Swapping residues in an antibody Fv against a DUF2789 protein

The target is a DUF2789 domain-containing protein from Gammaproteobacteria, possibly just one domain of it, with this sequence: MLGDIEYNINELFKQLGLECSDEAVDTFIKANQLPEEVKLVEAPFWTEQQRAFLKEEYKLDAVWTGPIDELNSRLHSDNMQN

The binder is an antibody Fv, numbered sequentially along each chain, which starts as: VH: EVQLEQSGAELMKPGASVKISCKATGYSITKSAMEWIKQRPGHSLEWIGEIWTYNGIIYYNEKVKGKVTFTADASSNTAYMQLSSLTSEDSAVYYCARRSGYGSYWGQGTTLTVSS VL: DIELTQSPATLSVTPGDSVSLSCRASQSIFDFLHWYQQKSHESPRLLIKYADELESGIPSRFSGSGSGTDFTLSINSVETEDFGVYFCQQTLSDTHTFGGGTKLDIK

The predicted pose of the binder on its target:
């Protein structure tokens, strides 16, 4: 927790086993927009391990709630723009 | 209010194909997944699969691969399940259900009877 | 596939009794477990989602608990309208599975 690692969306992607550069994150988010009524953990593109991580770490680990909230918001951003 | 209305009961002969419809009102089927569930008399619920109409992702239970085809028509707000090469093992009640969002909503069920 | 085992298969009770129904998963499903009620000749109805979240409109005498592999649906003071079959379902994996059901009968 008190290491050199910043708990941000890029580090979240790394924990999910995804490419985690700024460009990779933006590409993933643009390609995978969710309908407003689809909850983050219910999205069809997560593996079991990814889905479990998002649900459990949001509930149990305060350092991940911010990045997970950011991911959720950005995956729904098309619904907010219009 | 959300409602799922399924097509009526079907009496079919072995070897035929049937298409069961599930029309949604009160929401757009592009907003969540539509699940299909089979229930044979005296048996538990059996998940057949789901379709996500917004991105075209479909998951089938491996046990029904090749038997079942899901489609959807966003303009009529209707999902469909086609069963092919019917046998007596396909006789069951089939439900559609909205998987998430505003609570689970189930269709009334469609009874399929396959007999010689 | 993740298997769900429900017990008991049948539970006979008198209205007013309190009961607990068990659902056990073959591997951890964390809290990705949901409970449904099916009355005779009706479609299933969602009661509890994500192990312990009561669905809107469901009476507070229903509650859920558990995580991982062991889950419980509890009904405090069973009413006559509660008789029927109860199913658990997991949605962690891509292949969603249902348990075999517990029938709640009047004694």
């Amino acid at each position: 927790m008190l290491g050199d690692i910043e708990y941000n969306i890029n580090e979240l992607f790394k924990q999910l086993g995804l490419e985690c550069s700024d460009e990779a994150v933006d590409t993933f988010i643009k390609a995978n927009q969710l309908p407003e009524e689809v909850k983050l953990v219910e999205a069809p593109f997560w593996t079991e391990q990814q889905r479990a991580f998002l649900k459990e770490e949001y509930k149990l680990d305060a350092v991940w709630t911010g990045p997970i909230d950011e991911l959720n918001s950005r995956l729904h951003s098309d619904n907010m723009q219009n | 209010e959300v409602q799922l209305e399924q097509s009526g009961a079907e009496l079919m002969k072995p070897g035929a194909s049937v298409k069961i419809s599930c029309k949604a009102t009160g929401y757009s089927i592009t907003k969540s997944a539509m699940e299909w569930i089979k229930q044979r008399p005296g048996h538990s619920l059996e998940w057949i699969g789901e379709i996500w109409t917004y991105n075209g992702i479909i998951y089938y239970n491996e046990k029904v691969k090749g038997k079942v085809t899901f489609t959807a028509d966003a303009s009529s707000n209707t999902a469909y399940m086609q069963l092919s090469s019917l046998t007596s093992e396909d006789s069951a009640v089939y439900y559609c259900a909205r998987r998430s969002g505003y609570g689970s909503y189930w269709g009334q069920g469609t009874t399929l009877t396959v007999s010689s | 596939d993740i298997e769900l085992t429900q017990s008991p298969a049948t539970l006979s009770v008198t209205p007013g009794d309190s009961v607990s129904l068990s659902c056990r998963a073959s591997q951890s499903i964390f809290d990705f477990l949901h409970w449904y009620q099916q009355k005779s000749h009706e479609s299933p109805r969602l009661l509890i989602k994500y192990a312990d979240e009561l669905e809107s409109g469901i009476p507070s005498r229903f509650s859920g608990s558990g995580s991982g592999t062991d889950f419980t649906l509890s009904i405090n003071s069973v009413e006559t309208e509660d008789f029927g079959v109860y199913f658990c379902q997991q949605t962690l994996s891509d292949t969603h599975t249902f348990g075999g059901g517990t029938k709640l009968d009047i004694k």

The site on the target runs from Gln33 to Lys59. Its loops present Pro35, Glu37, Val38, Lys39 and Pro44, while its helices present Ala52 among charged residues, including Glu42, Glu48, Arg51, Lys55, Glu56 and Lys59. All structures and binding outcomes here are computer predictions, not measurements. Each variant is built on and compared with the template, the best design so far.

With heavy-chain Y59V and light-chain F30D, would the starting design hold the target more firmly? Tyr59 rests on target Pro44 and hydrogen-bonds to its backbone, while Phe30 lies against target Ala52 and Glu56.

No, less firmly, the prediction says. The binder shifts, Asp30 forms salt bridges with target Lys55 and Lys59, and Val59 only grazes Pro44. The new charge pairs may not repay the loss of two aromatic rings.

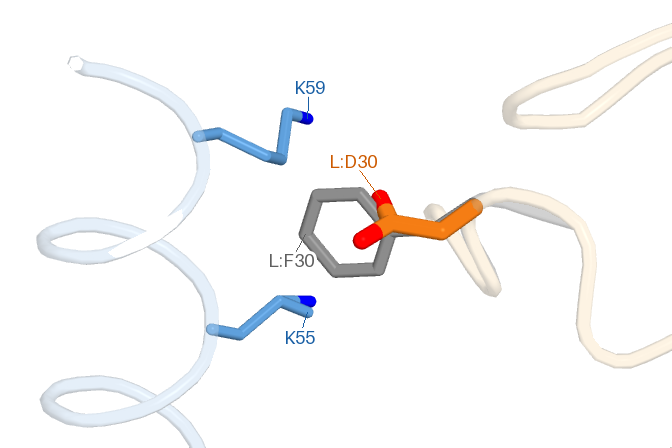
Light-chain F30D near target Lys55 and Lys59, with the old binder laid onto the new pose, the old side chain gray, the new one orange and target residues blue. Here and below, any dashes link polar atoms that lie close in one sampled model; some don't hold up in repeat predictions, and the text doesn't count them.

Is heavy-chain W52L with heavy-chain N55L harmful or helpful? Trp52 covers target Val38 and Pro44, and Asn55 just brushes that proline.

Very harmful to predicted binding, apparently. The variant cannot be placed reliably on the target, so its contacts are unknown. Leucine may be too small to replace tryptophan on this nonpolar patch, though either swap could be responsible.

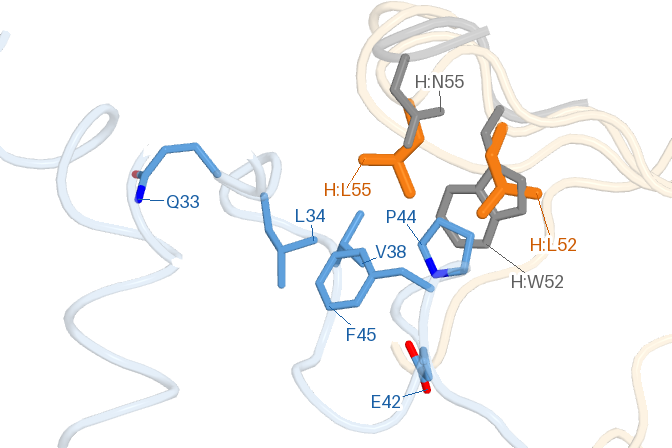
Heavy-chain W52L and N55L, laid onto the earlier design's pose, near target Leu34, Val38, Pro44 and Phe45.

Suppose I introduce heavy-chain Y54W and light-chain D31Y: what happens to binding? Tyr54 leans on target Pro35, and Asp31 forms salt bridges with target Lys55 and Lys59.

Predicted binding decreases sharply, and no dependable arrangement of the complex emerges. Tyrosine cannot supply the negative charge that suits the lysines, and either larger side chain might crowd the interface.

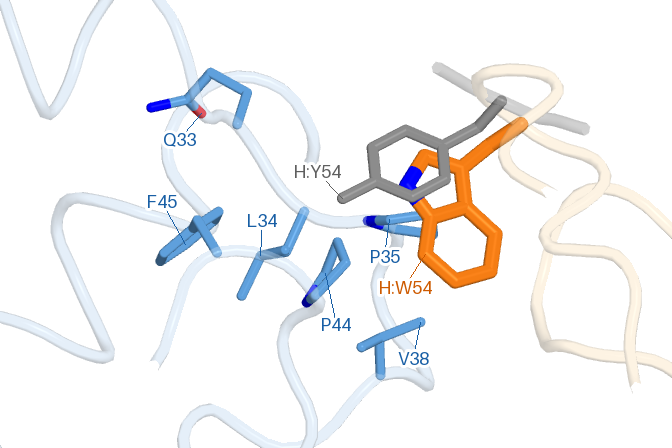
Heavy-chain Y54W near target Leu34, Pro35, Val38 and Pro44.

True or false: heavy-chain R99D would cost the binder some binding? Arg99, in CDR-H3, makes only glancing contact with target Glu42.

False; predicted binding is retained at about the same level, and the template stays. Asp99 has no lasting contact with the target. Tolerance of a charge reversal suggests that this side chain contributes little.

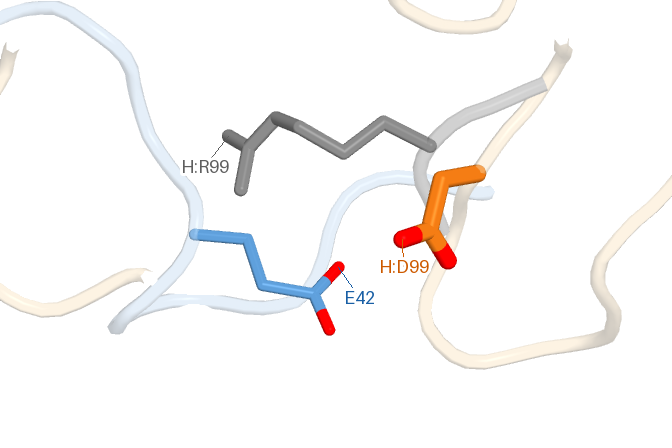
Heavy-chain R99D near target Glu42.

Do heavy-chain G101W and light-chain F30Y make a better binder? Gly101 skims target Glu37 and Glu42, and Phe30 sits on target Ala52 and Glu56.

No, it is predicted to be much the same, and neither swap is kept. Trp101 reaches target Lys39, while Tyr30 keeps the partners phenylalanine had. An added contact need not bring a net gain.

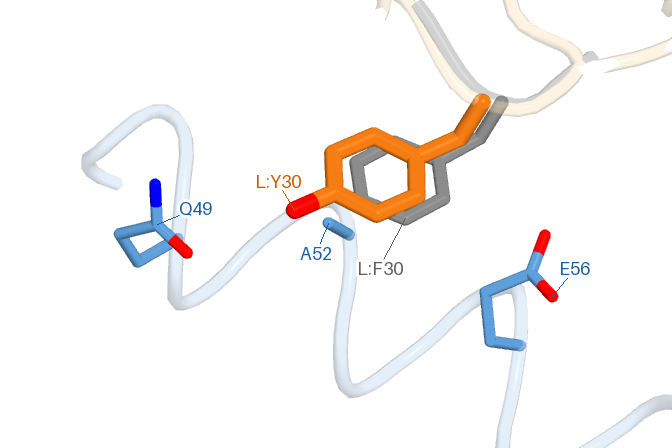
Light-chain F30Y near target Gln49, Ala52 and Glu56.

Does the variant with heavy-chain I29L and light-chain F30H bind less or more avidly than the template? Ile29, in CDR-H1, has no regular partner on the target, whereas Phe30 meets target Ala52 and Glu56.

More avidly, as modelled, and it becomes the template. Leu29 also stays off the target, and His30 touches the same two residues, so the contacts do not explain the gain. A smaller, more polar ring may suit Glu56, or leucine may help settle its own loop.

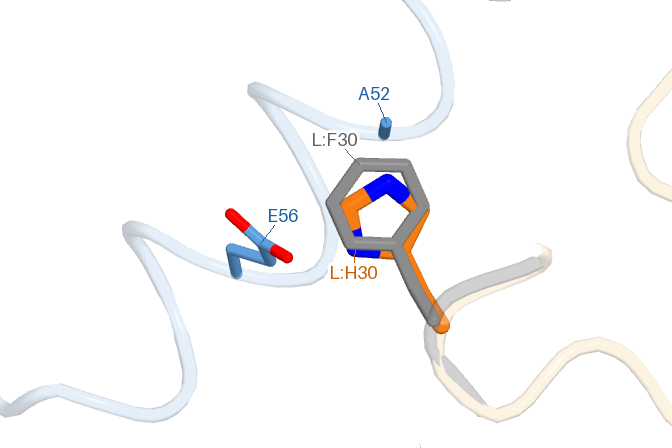
Light-chain F30H beside target Ala52 and Glu56.

Would heavy-chain Y54F and light-chain D31N give a firmer hold? In this template, Tyr54 touches target Leu34 and Pro35, and Asp31 pairs with target Lys55 and Lys59.

No, the computed hold is weaker. Phe54 keeps its neighbours and adds target Pro44, but Asn31 merely rests against Lys55, without either salt bridge. Since asparagine has nearly the shape of aspartate, lost charge is the likelier cause, although the swaps are not tested apart.

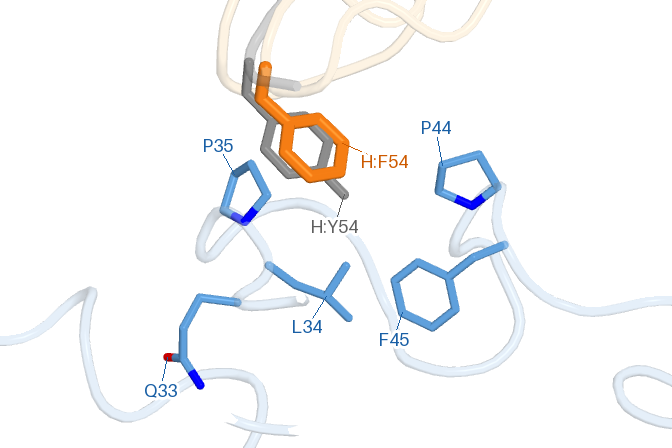
Heavy-chain Y54F near target Leu34, Pro35 and Pro44.

Is heavy-chain S100N harmful or helpful? Ser100, in CDR-H3, hydrogen-bonds to the backbone of target Glu37.

Neither, going by the prediction, so serine stays. Asn100 bonds to the same backbone, suggesting that either small polar side chain can do this job.

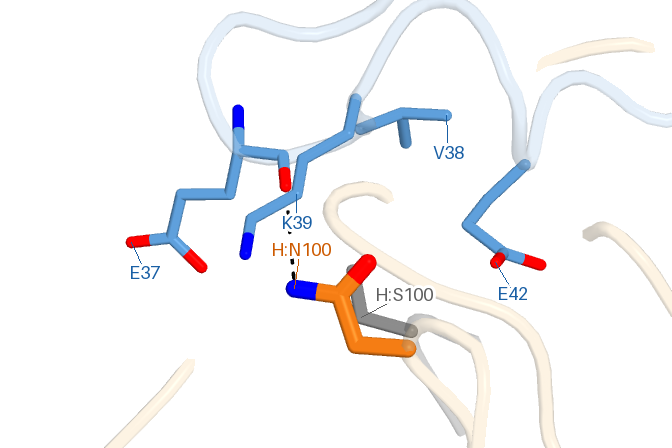
Heavy-chain S100N near target Glu37, Val38, Lys39 and Glu42.

If I introduce light-chain L92F, what happens to binding? Leu92, in CDR-L3, nestles against target Glu48, Arg51 and Ala52, and its backbone hydrogen-bonds to Arg51.

Binding is predicted to fall steeply. Phe92 still touches Glu48 and Ala52 but loses its hold on Arg51, and a new salt bridge from heavy-chain Lys31 to target Glu36 does not compensate. The rigid ring probably fits this helical surface less well than branched leucine.

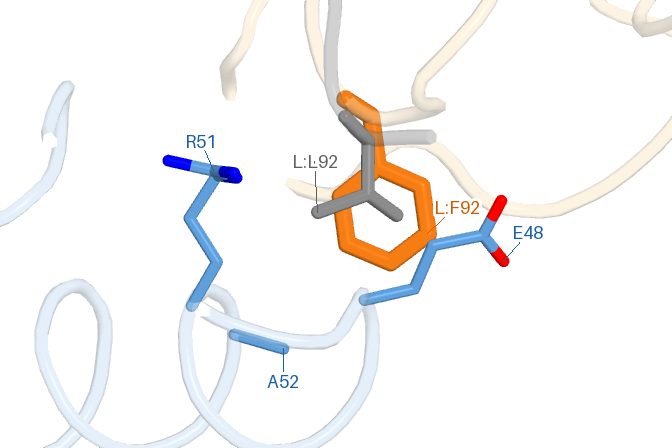
Light-chain L92F beside target Glu48, Arg51 and Ala52.

True or false: heavy-chain Y59F would cost some binding? Tyr59, in CDR-H2, hydrogen-bonds to the backbone of target Pro44.

False; the design gains predicted binding and becomes the template. Phe59 gives up the hydrogen bond and lies against the proline instead. Nonpolar contact seems worth more here than the hydroxyl, which also fits the poorer result of the earlier variant carrying a short valine.

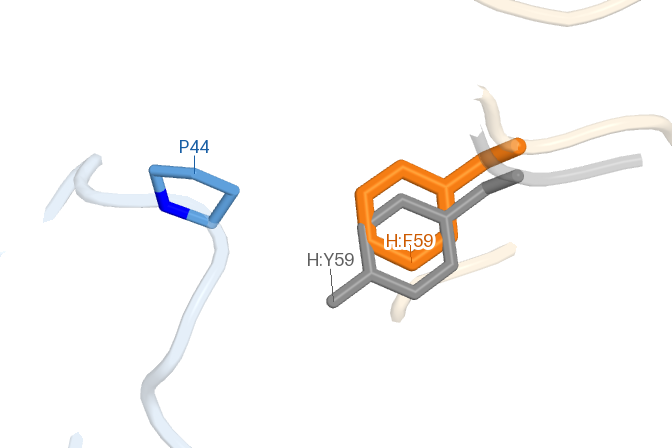
Heavy-chain Y59F beside target Pro44.

Does light-chain Y50R make this a better binder? Tyr50, in CDR-L2, hydrogen-bonds to target Glu42 and lies along target Lys55.

No, a far worse one in the prediction, with no trustworthy placement on the target. Arginine might look like a partner for Glu42, but it removes the ring and would probably bring positive charge close to Lys55.

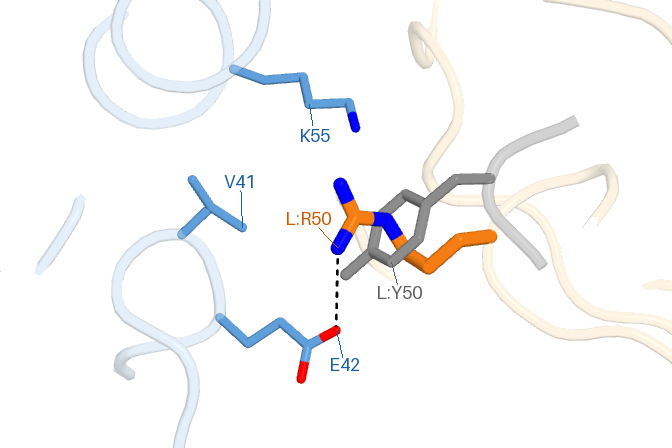
Light-chain Y50R near target Val41, Glu42 and Lys55.

May I ask whether heavy-chain Y54R with light-chain Y50D binds less or more avidly than the template? Tyr54 rests on target Pro35, while Tyr50 engages target Glu42 and Lys55.

Less avidly, as computed. Arg54 touches target Gln33 and Pro35 and hydrogen-bonds to target Asn79 and the Leu34 backbone. Asp50 forms a salt bridge with Lys55 but loses the bond to Glu42. With both an acid and a base nearby, light-chain position 50 may be ill suited to either charge.

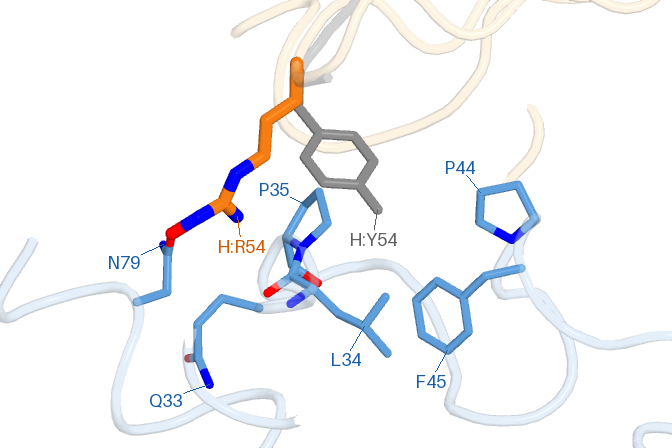
Heavy-chain Y54R near target Gln33, Leu34, Pro35 and Asn79.

Would the binder hold on more firmly with heavy-chain G101A and light-chain H30V? Gly101 scarcely reaches target Glu42, while His30 touches target Ala52 and Glu56 and hydrogen-bonds to the latter.

Yes, a firmer hold is predicted, and both swaps enter the template. Ala101 fits against target Glu37 and Lys39 and makes a backbone-to-backbone hydrogen bond with Glu37. Nearby, heavy-chain Ser100 closes in on Glu37 and heavy-chain Tyr102 bonds to target Glu36. Val30 keeps both partners without the hydrogen bond. Alanine may steady CDR-H3 by being less flexible than glycine, but the credit cannot be divided.

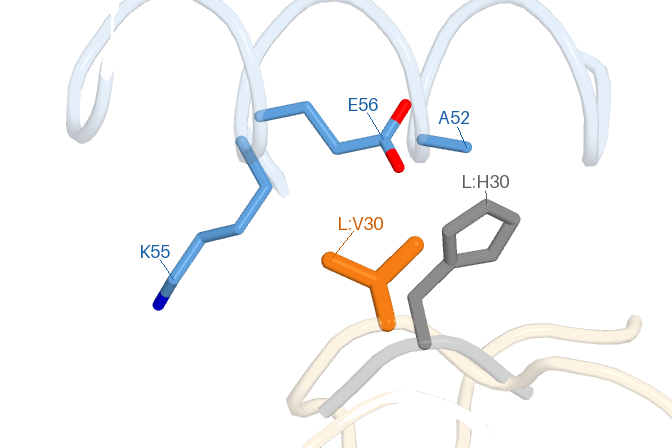
Light-chain H30V near target Ala52, Lys55 and Glu56.

Is heavy-chain Y54D harmful or helpful? The ring of Tyr54, in CDR-H2, sits against target Pro35.

Harmful, according to the prediction. Asp54 hardly reaches the proline. A short, charged side chain is presumably a poor substitute for an aromatic face on this nonpolar ring.

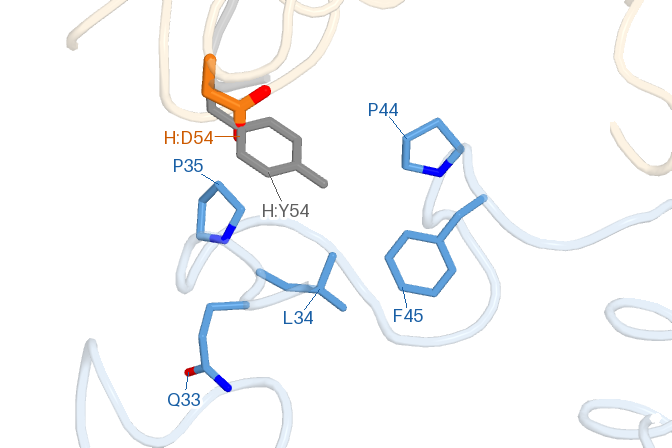
Heavy-chain Y54D near target Gln33, Leu34 and Pro35.

Say I introduce light-chain D31E and F32Y: what happens to binding? Asp31 pairs with target Lys55 and Lys59, and Phe32 lies among target Val41, Arg51 and Lys55.

Expected binding drops a long way. Glu31 keeps only the salt bridge to Lys59. Tyr32 leaves Val41 and Arg51, lying against both lysines and bonding to the Lys55 backbone, while light-chain Val30 trades target Ala52 for Leu60. Together, these conservative swaps seem to slide CDR-L1 along the helix.

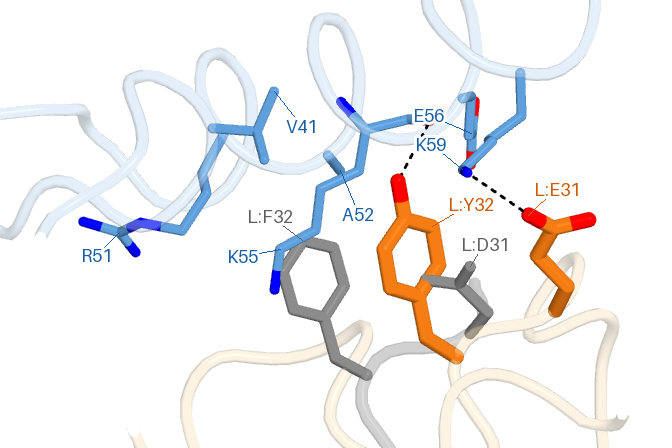
Light-chain D31E and F32Y near target Val41, Arg51, Lys55 and Lys59.

True or false: light-chain V30P and Y50R would cost some binding? Val30 touches target Ala52 and Glu56, while Tyr50 lies against target Glu42 and Lys55 and bonds to the glutamate.

True, much of the predicted binding is lost. The binder sits differently, with Pro30 on target Gln49 and Arg50 only brushing target Phe53 and Glu57. The arginine swap is already very damaging alone, so proline's share is unclear.

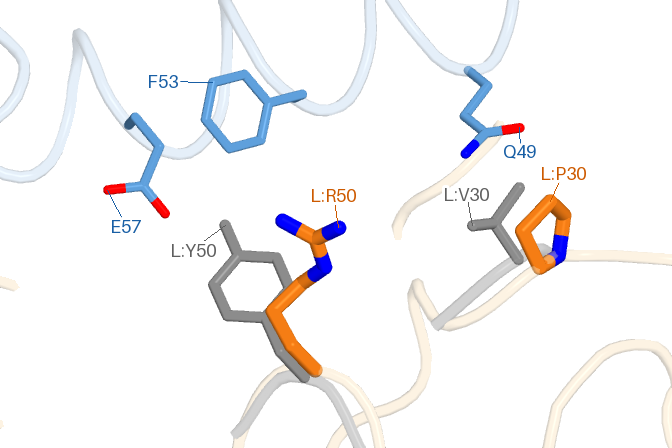
Light-chain V30P and Y50R near target Gln49, Phe53 and Glu57, with the old binder laid onto the new pose.

The best design overall carries heavy-chain I29L, Y59F and G101A with light-chain F30V, and is predicted to bind far better than the start. Its sequence is: VH: EVQLEQSGAELMKPGASVKISCKATGYSLTKSAMEWIKQRPGHSLEWIGEIWTYNGIIFYNEKVKGKVTFTADASSNTAYMQLSSLTSEDSAVYYCARRSAYGSYWGQGTTLTVSS VL: DIELTQSPATLSVTPGDSVSLSCRASQSIVDFLHWYQQKSHESPRLLIKYADELESGIPSRFSGSGSGTDFTLSINSVETEDFGVYFCQQTLSDTHTFGGGTKLDIK

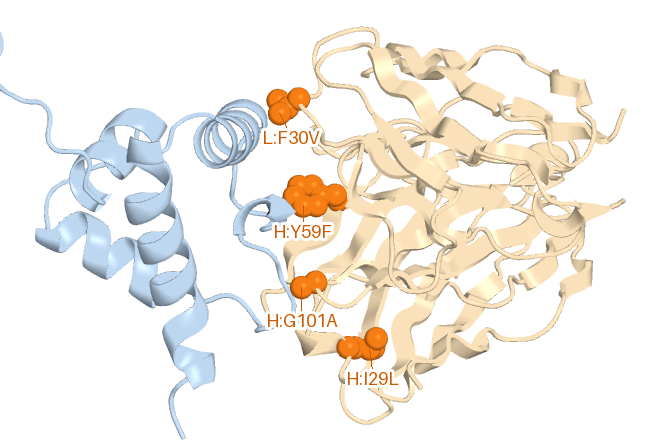
The whole final complex, with the target pale blue, the binder pale orange and side chains that differ from the start as orange spheres.

What does this target want from a binder? On the heavy chain, the predictions favor nonpolar surfaces over the target's prolines: Trp52, Ile57 and Phe59 around Pro44, and Tyr54 on Pro35. They also favor CDR-H3 lying close to target Glu37, with Arg98 supplying a salt bridge and Ser100, Ala101 and Tyr102 fitting alongside.

On the light chain, they favor Asp31 for target Lys55 and Lys59, Phe32 and Leu92 against target Arg51, and neutral Tyr50 between target Glu42 and Lys55. Position 30 accepts valine or several kinds of ring. The evidence for light-chain positions 30 to 32 and heavy-chain positions 52 and 101 comes only from paired swaps.

The predictions argue against a charge at light-chain 50, a bulky ring at light-chain 92, replacing light-chain Asp31, or trading the CDR-H2 aromatics for short side chains. New salt bridges and hydrogen bonds do not reliably make up for a disturbed fit.